# Designing a nanobody against a Bacillota DUF2095 domain-containing protein

Target sequence: MKREELYDDLVRLLVRYGYPEEFGRAIATQLGTEKTMMRMLRYLRAARPASAEEIADEMLAICGEREMWQRKKASEYYSAKYYQMRYEGFGAPEDDPEE

Starting nanobody, numbered sequentially along the chain: EVQLVESGGGLVQPGGSLRLSCAASGRTSGIVFMAWYRQAPGKGRELVAGITRSGSTLYADSVKGRFTISRDNAKNTLYLQMNSLRPEDTAVYYCAALADLPGGGGGGGGPAAMYWGQGTLVTVSS

Here is the predicted structure of the unmutated complex.
Amino acid sequence: MKREELYDDLVRLLVRYGYPEEFGRAIATQLGTEKTMMRMLRYLRAARPASAEEIADEMLAICGEREMWQRKKASEYYSAKYYQMRYEGFGAPEDDPEE
Amino acid sequence: EVQLVESGGGLVQPGGSLRLSCAASGRTSGIVFMAWYRQAPGKGRELVAGITRSGSTLYADSVKGRFTISRDNAKNTLYLQMNSLRPEDTAVYYCAALADLPGGGGGGGGPAAMYWGQGTLVTVSS
């Protein structure tokens, strides 16, 4: 699905559940990506939330998992770059084979 | 019914700071989410920051690291600390509160109703 279509679907579903449009837009904007919005839609369709607080908390949990994965990939990149620089520049004896 | 009154807007130079306040009164016990929205001329209203009853916060990407939302529950007051202000932050800032309606539809037929303040103008310009 296109990101714009997922955004509209998410907002419409929250409005259908009785939440204000501006709240729905805030949730969708914060999620921001196709993957996170699809996950939020799956949650909302499967488990009708009891309150706006539950909706906001689930959105934040989805965003937190995305940020954790982004940090993990960045860490793996910089670790690889560090080892590359050490081997190419000086041949330093870094004796930790785990990455 | 919930009433929201914003204050603290004004003119500030780029790089400056402002602190917005929003005093809530009325039936505040039902509020489960409070937020700041903003609307620039000719644009739609957008979320700036939000805070849940449990204290979890969310921020628009454009303000992360510069703005901080907080609440003083004893005073029923929502705050927005705005640092490192930029010309693109120029907007009318609105306080909003979302209240669950256990009986459903007391304020308009849905399980929740949103209440808005009148807005406070923030202008960031040299």
């Amino acid at each position: 699905m296109k990101r714009e279509e997922l955004y509209d679907d998410l907002v419409r579903l929250l409005v259908r559940y009785g939440y204000p449009e501006e709240f729905g837009r805030a949730i969708a904007t914060q999620l921001g990506t196709e993957k996170t919005m699809m996950r939020m839609l799956r949650y909302l369709r499967a488990a009708r939330p009891a309150s706006a607080e539950e909706i906001a908390d689930e959105m934040l949990a989805i965003c937190g998992e995305r940020e954790m994965w982004q940090r993990k990939k960045a860490s793996e990149y910089y670790s690889a770059k560090y080892y590359q620089m050490r081997y190419e520049g000086f041949g330093a004896p870094e004796d930790d084979p785990e990455e | 019914e919930v009433q929201l009154v914003e204050s603290g807007g004004g003119l500030v130079q780029p790089g400056g700071s402002l602190r917005l306040s929003c005093a809530a009164s009325g039936r505040t016990s039902g509020i489960v989410f409070m937020a700041w929205y903003r609307q620039a001329p000719g644009k739609g209203r957008e979320l700036v920051a939000g805070i849940t009853r449990s204290g979890s916060t969310l921020y628009a990407d454009s303000v992360k690291g510069r703005f901080t939302i907080s609440r003083d529950n004893a005073k029923n007051t929502l705050y927005l600390q705005m640092n490192s202000l930029r010309p693109e932050d120029t907007a009318v800032y609105y306080c909003a509160a979302l209240a669950d309606l256990p009986g459903g539809g007391g304020g308009g037929g849905g399980p929740a109703a949103m209440y808005w303040g009148q807005g406070t103008l923030v202008t960031v310009s040299s």

All structures and binding outcomes here are computed predictions, not measurements.

## Variant 1

Problem: In the starting baseline, binder Gly110 grazes target Gly18, Ala112 rests on target Tyr19, and Met114 meets target Pro20 and Phe23. What do the CDR3 changes Gly110Ala, Ala112Phe and Met114Phe mean for binding?

Solution: Reduced predicted binding, with no reliable pose. Added bulk may crowd this patch, but no single change can be blamed.

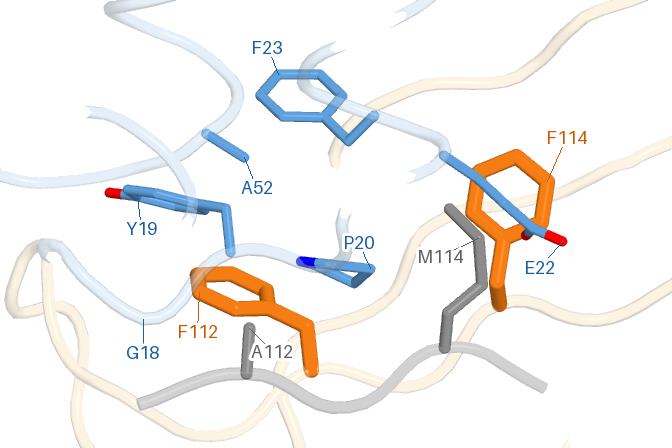
Ala112Phe and Met114Phe, with old side chains gray, new ones orange, and target residues including Tyr19, Pro20 and Phe23 blue. Dashes in these pictures mark polar contacts in a single prediction; the description keeps to bonds found in a majority of the models.

## Variant 2

Problem: Binder Asp100, in CDR3, brushes target Ser51 and Ala52. Is Asp100Val at least as good as the baseline?

Solution: No, it is predicted to fall short, and its placement is uncertain. Such faint contacts do not explain the loss.

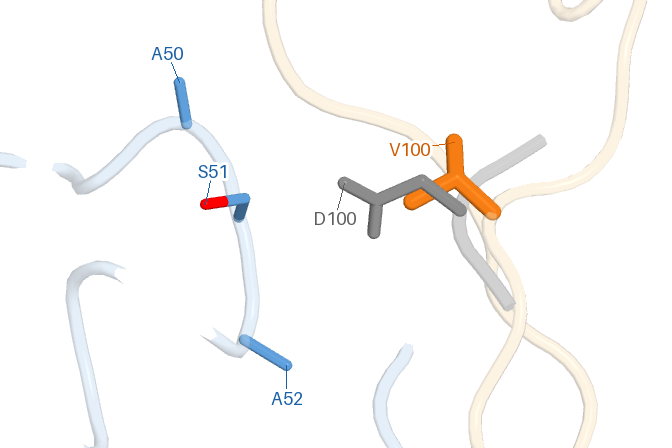
Asp100Val beside target Ala50, Ser51 and Ala52.

## Variant 3

Problem: Binder Arg53 forms a salt bridge, and Ser54 hydrogen bonds, with target Glu53. Binder Leu98 contacts target Pro20, Phe23 and Ala52. Do Arg53Lys, Ser54His and Leu98Lys improve or spoil binding?

Solution: They are expected to spoil it, and no convincing complex emerges. Disturbed polar contacts or a charge on a nonpolar patch could be responsible.

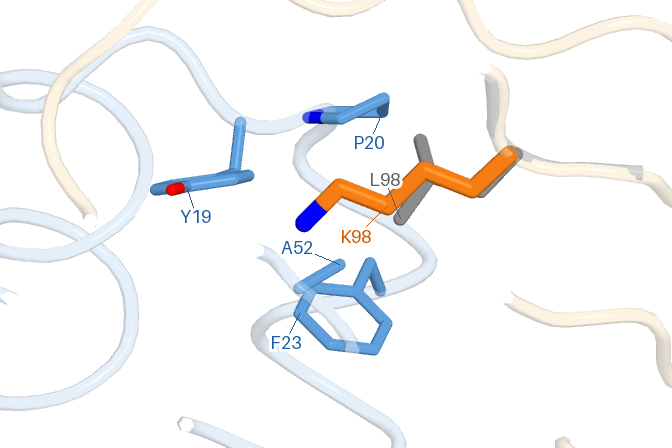
Leu98Lys overlaid on the baseline pose, near target Pro20, Phe23 and Ala52.

## Variant 4

Problem: In the binder's CDR2, Thr52 touches target Glu53, Ser56 skims target Asp57 and Leu60, and Leu58 lies against target Gln30 and Leu60. How do Thr52Tyr, Ser56Phe and Leu58Ile affect binding?

Solution: Predicted binding is enhanced, and all three changes enter the baseline. The pose shifts: Tyr52 lies on target Ala56 and Met59, Phe56 on target Gln30 and Leu60, and Ile58 on target Gln30. The rings plausibly cover nonpolar helix surface better than small hydroxyl-bearing side chains, though no change is tested alone.

Elsewhere, binder Val32 gains contact with target Ala52 and Glu53, and binder Asp100 hydrogen bonds to target Ala52's backbone. The binder loses Phe33's packing on target Phe23, Leu47's on target Ala26, and Ser54's backbone hydrogen bond to target Glu53.

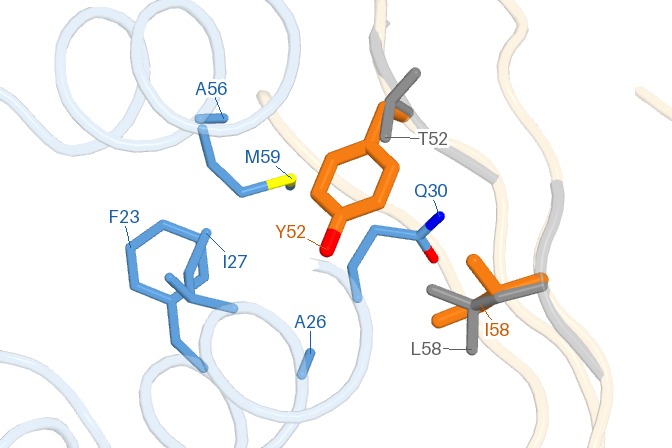
Thr52Tyr and Leu58Ile near target Gln30, Ala56 and Met59, with the old binder overlaid on the new pose.

## Variant 5

Problem: Binder Val32 touches target Ala52 and Glu53, Tyr52 covers target Ala56 and Met59, and Leu98 meets target Pro20 and Phe23. Does combining Val32Tyr, Tyr52Pro and Leu98Tyr at least match the baseline?

Solution: No, predicted binding falls far short, without a dependable pose. The new tyrosines may be too large, while proline removes an aromatic contact and could distort CDR2.

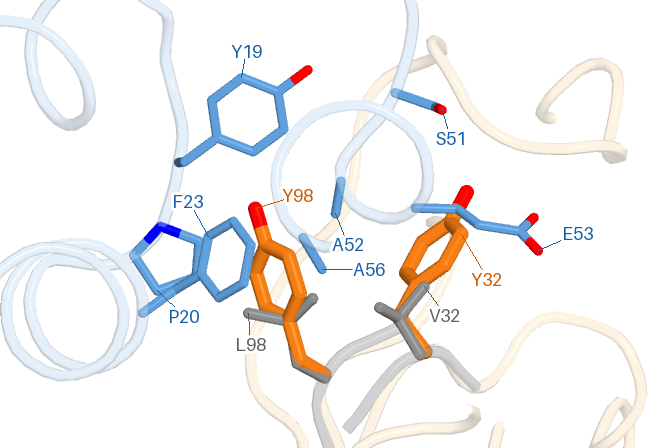
Leu98Tyr and Val32Tyr overlaid on the baseline pose, near target Pro20, Phe23, Ala52 and Glu53.

## Variant 6

Problem: Binder Arg53 pairs with target Glu53, and Ile58 touches target Gln30. Binder Asp100 sits against target Ser51 and Ala52, hydrogen bonding to the target backbone at Ala52 and Glu53. Do Arg53Leu, Ile58Tyr and Asp100Thr help or harm binding?

Solution: They harm predicted binding greatly, leaving the pose unresolved. Leucine cannot form the salt bridge, and threonine may not preserve the hydrogen bonds, but the three effects cannot be separated.

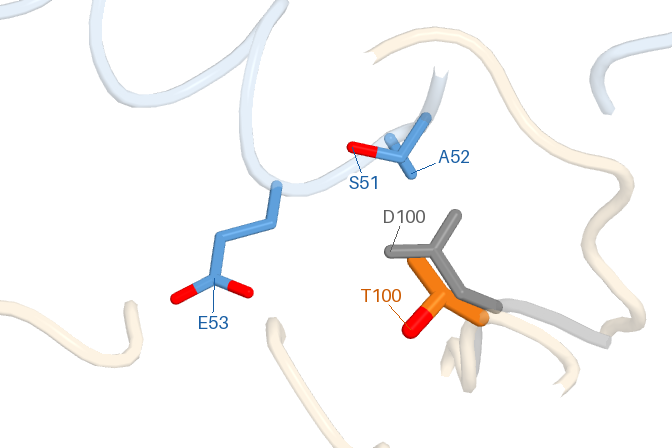
Asp100Thr overlaid on the baseline pose, near target Ser51, Ala52 and Glu53.

## Variant 7

Problem: Binder Leu98 nestles against target Pro20 and Phe23. What is the consequence of Leu98Lys alone?

Solution: Sharply reduced predicted binding, with no trustworthy placement. Those nonpolar rings probably cannot compensate for stripping water from lysine's charge.

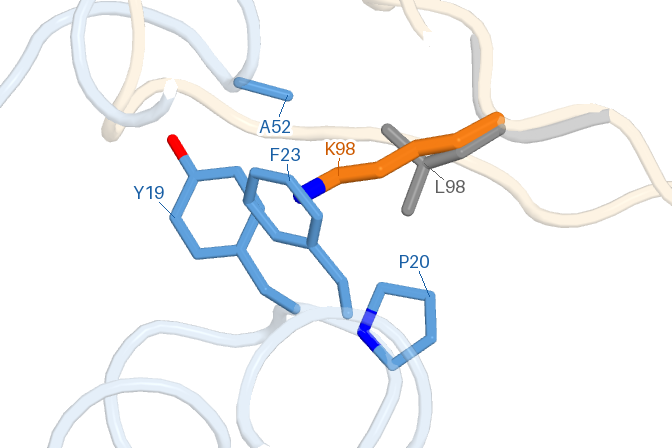
Leu98Lys overlaid on the baseline pose, near target Pro20 and Phe23.

## Variant 8

Problem: Binder Val32, in CDR1, rests on target Ala52 and Glu53. With the baseline as the bar, does Val32Trp clear it?

Solution: No, it is predicted to miss widely, and no clear pose is found. Tryptophan is probably too bulky for the space valine fills.

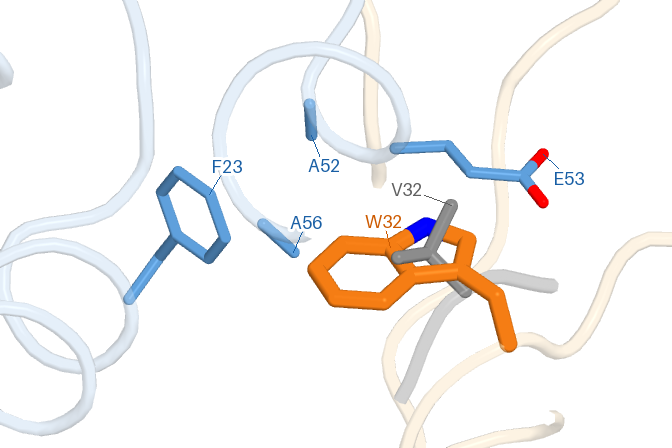
Val32Trp beside target Phe23, Ala52, Glu53 and Ala56.

## Variant 9

Problem: Binder Val32 and Asp100 both engage target Ala52 and Glu53, while binder Leu98 covers target Pro20 and Phe23. Do Val32Ile, Leu98Pro and Asp100Thr tend to improve or spoil binding?

Solution: They are predicted to spoil it badly, with no credible docking. Proline may bend CDR3, threonine lacks the carboxylate, and even isoleucine could crowd its site; any might contribute.

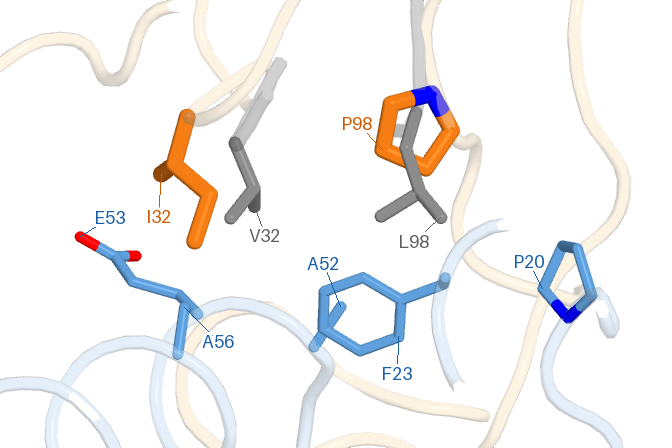
Val32Ile and Leu98Pro overlaid on the baseline pose, near target Pro20, Phe23, Ala52 and Glu53.

## Variant 10

Problem: Binder Ser54, in CDR2, only just reaches target Leu60. What does Ser54Ile do to binding?

Solution: Predicted binding is essentially unaltered, so the baseline keeps serine. Isoleucine does pack against target Leu60, but this contact may be too peripheral to matter.

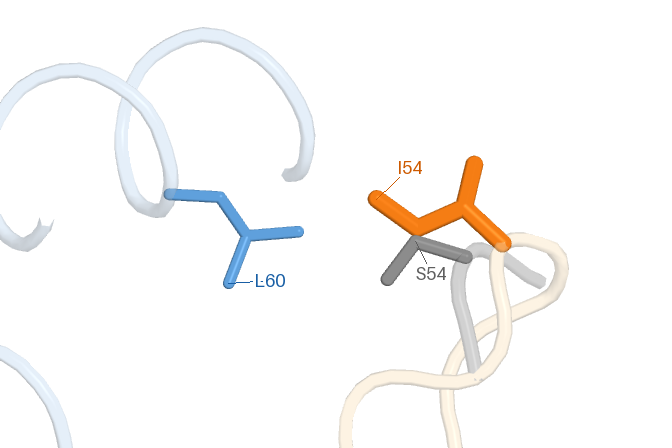
Ser54Ile beside target Leu60.

## Variant 11

Problem: Binder Phe33, in CDR1, leans on target Ala26. Is Phe33Leu at least as good as the baseline?

Solution: Yes, it surpasses it in predicted binding and becomes the new baseline. Leucine hardly reaches target Ala26, so the contacts do not explain the gain. Perhaps a smaller side chain lets its neighbors settle more comfortably.

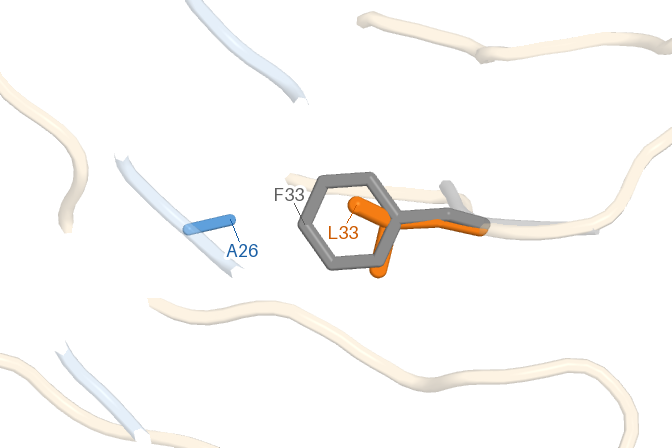
Phe33Leu beside target Ala26.

## Variant 12

Problem: Binder Phe56 lies across target Gln30 and Leu60. Does Phe56Tyr strengthen or weaken binding?

Solution: It is expected to weaken it. Tyrosine keeps both contacts and adds a hydrogen bond to target Glu67. That bond may not repay the cost of taking the hydroxyl and carboxylate out of water.

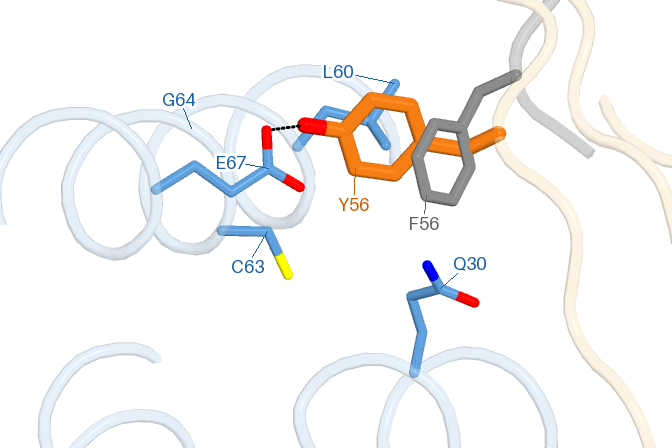
Phe56Tyr beside target Gln30, Leu60 and Glu67.

## Variant 13

Problem: In the binder's CDR3, Leu98 contacts target Pro20 and Phe23, Asp100 holds the target backbone at Ala52 and Glu53, and Pro111 rests on target Gly18 and Tyr19. What follows from Leu98Phe, Asp100Gln and Pro111Tyr?

Solution: Greatly reduced predicted binding, and an uncertain pose. All three side chains grow and a charge disappears, so crowding or lost hydrogen bonds could be involved.

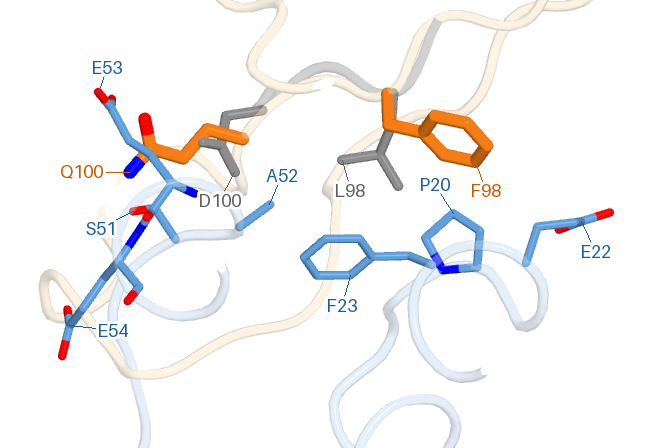
Asp100Gln and Leu98Phe overlaid on the baseline pose, near target Pro20, Phe23, Ala52 and Glu53.

## Variant 14

Problem: Binder Asp100 hydrogen bonds to the target backbone at Ala52 and Glu53, close to that glutamate's negative charge. Does Asp100Leu measure up to the baseline?

Solution: No, modelled binding falls far below it, with no settled pose. Leucine removes the like-charge pairing but has no side-chain hydrogen bond acceptor, which suggests the bonds outweigh the repulsion.

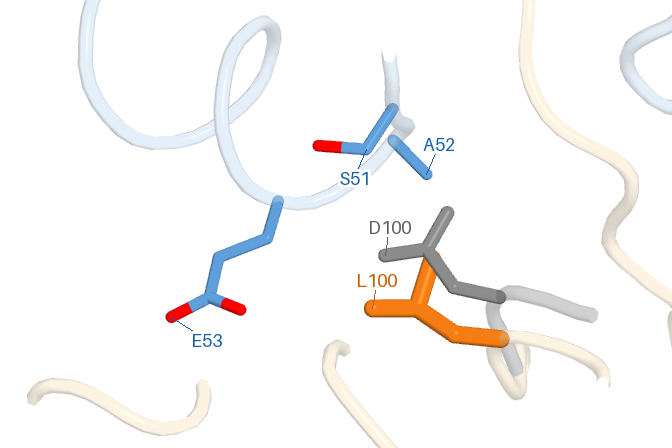
Asp100Leu beside target Ser51, Ala52 and Glu53.

## Variant 15

Problem: Binder Val32 sits against target Ala52 and Glu53. Does Val32Arg help or hurt binding?

Solution: It hurts predicted binding severely, and the binder cannot be placed reliably. Arginine could in principle pair with target Glu53, but like tryptophan it probably does not fit.

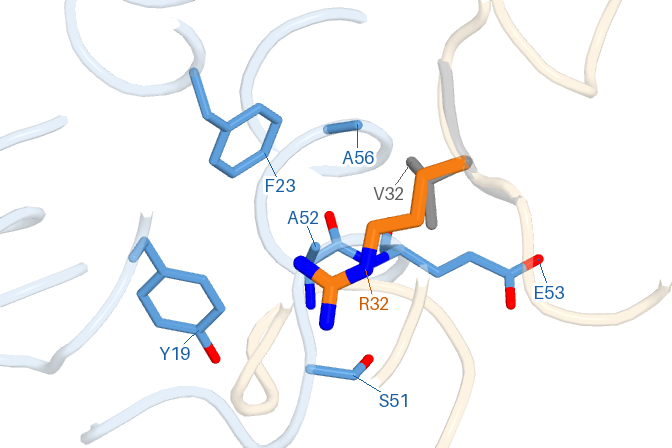
Val32Arg overlaid on the baseline pose, near target Ala52, Glu53 and Ala56.

## Variant 16

Problem: Binder Tyr52 covers target Ala56 and Met59, Ser54 grazes target Leu60, and Leu98 meets target Pro20 and Phe23. How do Tyr52Asp, Ser54Asp and Leu98Asp affect binding?

Solution: Predicted binding is much reduced, and no convincing complex forms. Together, the carboxylates likely sacrifice hydrophobic packing and may repel an already acidic target.

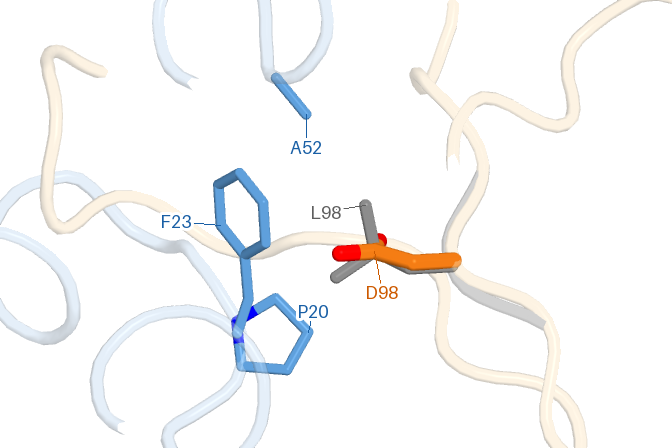
Leu98Asp overlaid on the baseline pose, near target Pro20, Phe23 and Ala52.

## What this target wants

The best design carries Phe33Leu, Thr52Tyr, Ser56Phe and Leu58Ile. Its predicted binding is far better than the starting nanobody's, with moderate confidence in the modelled interface.

Final sequence: EVQLVESGGGLVQPGGSLRLSCAASGRTSGIVLMAWYRQAPGKGRELVAGIYRSGFTIYADSVKGRFTISRDNAKNTLYLQMNSLRPEDTAVYYCAALADLPGGGGGGGGPAAMYWGQGTLVTVSS

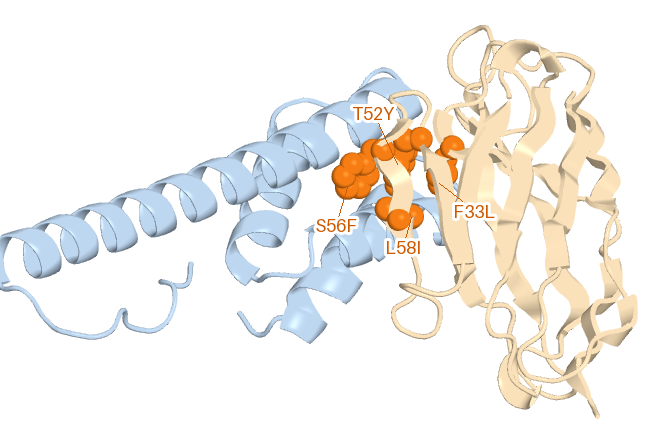
The final complex, with the target pale blue, the binder pale orange, and side chains that differ from the start as orange spheres.

The predictions favor aromatic and nonpolar CDR2 side chains against the target's helices. As a group, binder Tyr52, Phe56 and Ile58 cover target Gln30, Ala56, Met59 and Leu60, while binder Arg53 forms a salt bridge with target Glu53. Binder position 54 accepts serine or isoleucine.

Elsewhere they favor modest aliphatic side chains on the binder: Val32 against target Ala52 and Glu53, Leu33 near target Ala26, and Leu98 on target Pro20 and Phe23. Binder Asp100 supplies hydrogen bonds to the target backbone. Binder Pro111, Ala112, Met114 and Trp116 complete the interface along target Gly18, Tyr19, Pro20 and Glu22.

On the binder, the predictions discourage bulk at position 32, charge at 98, a nonpolar replacement at 100, and a hydroxyl on the ring at 56, even though it adds a hydrogen bond.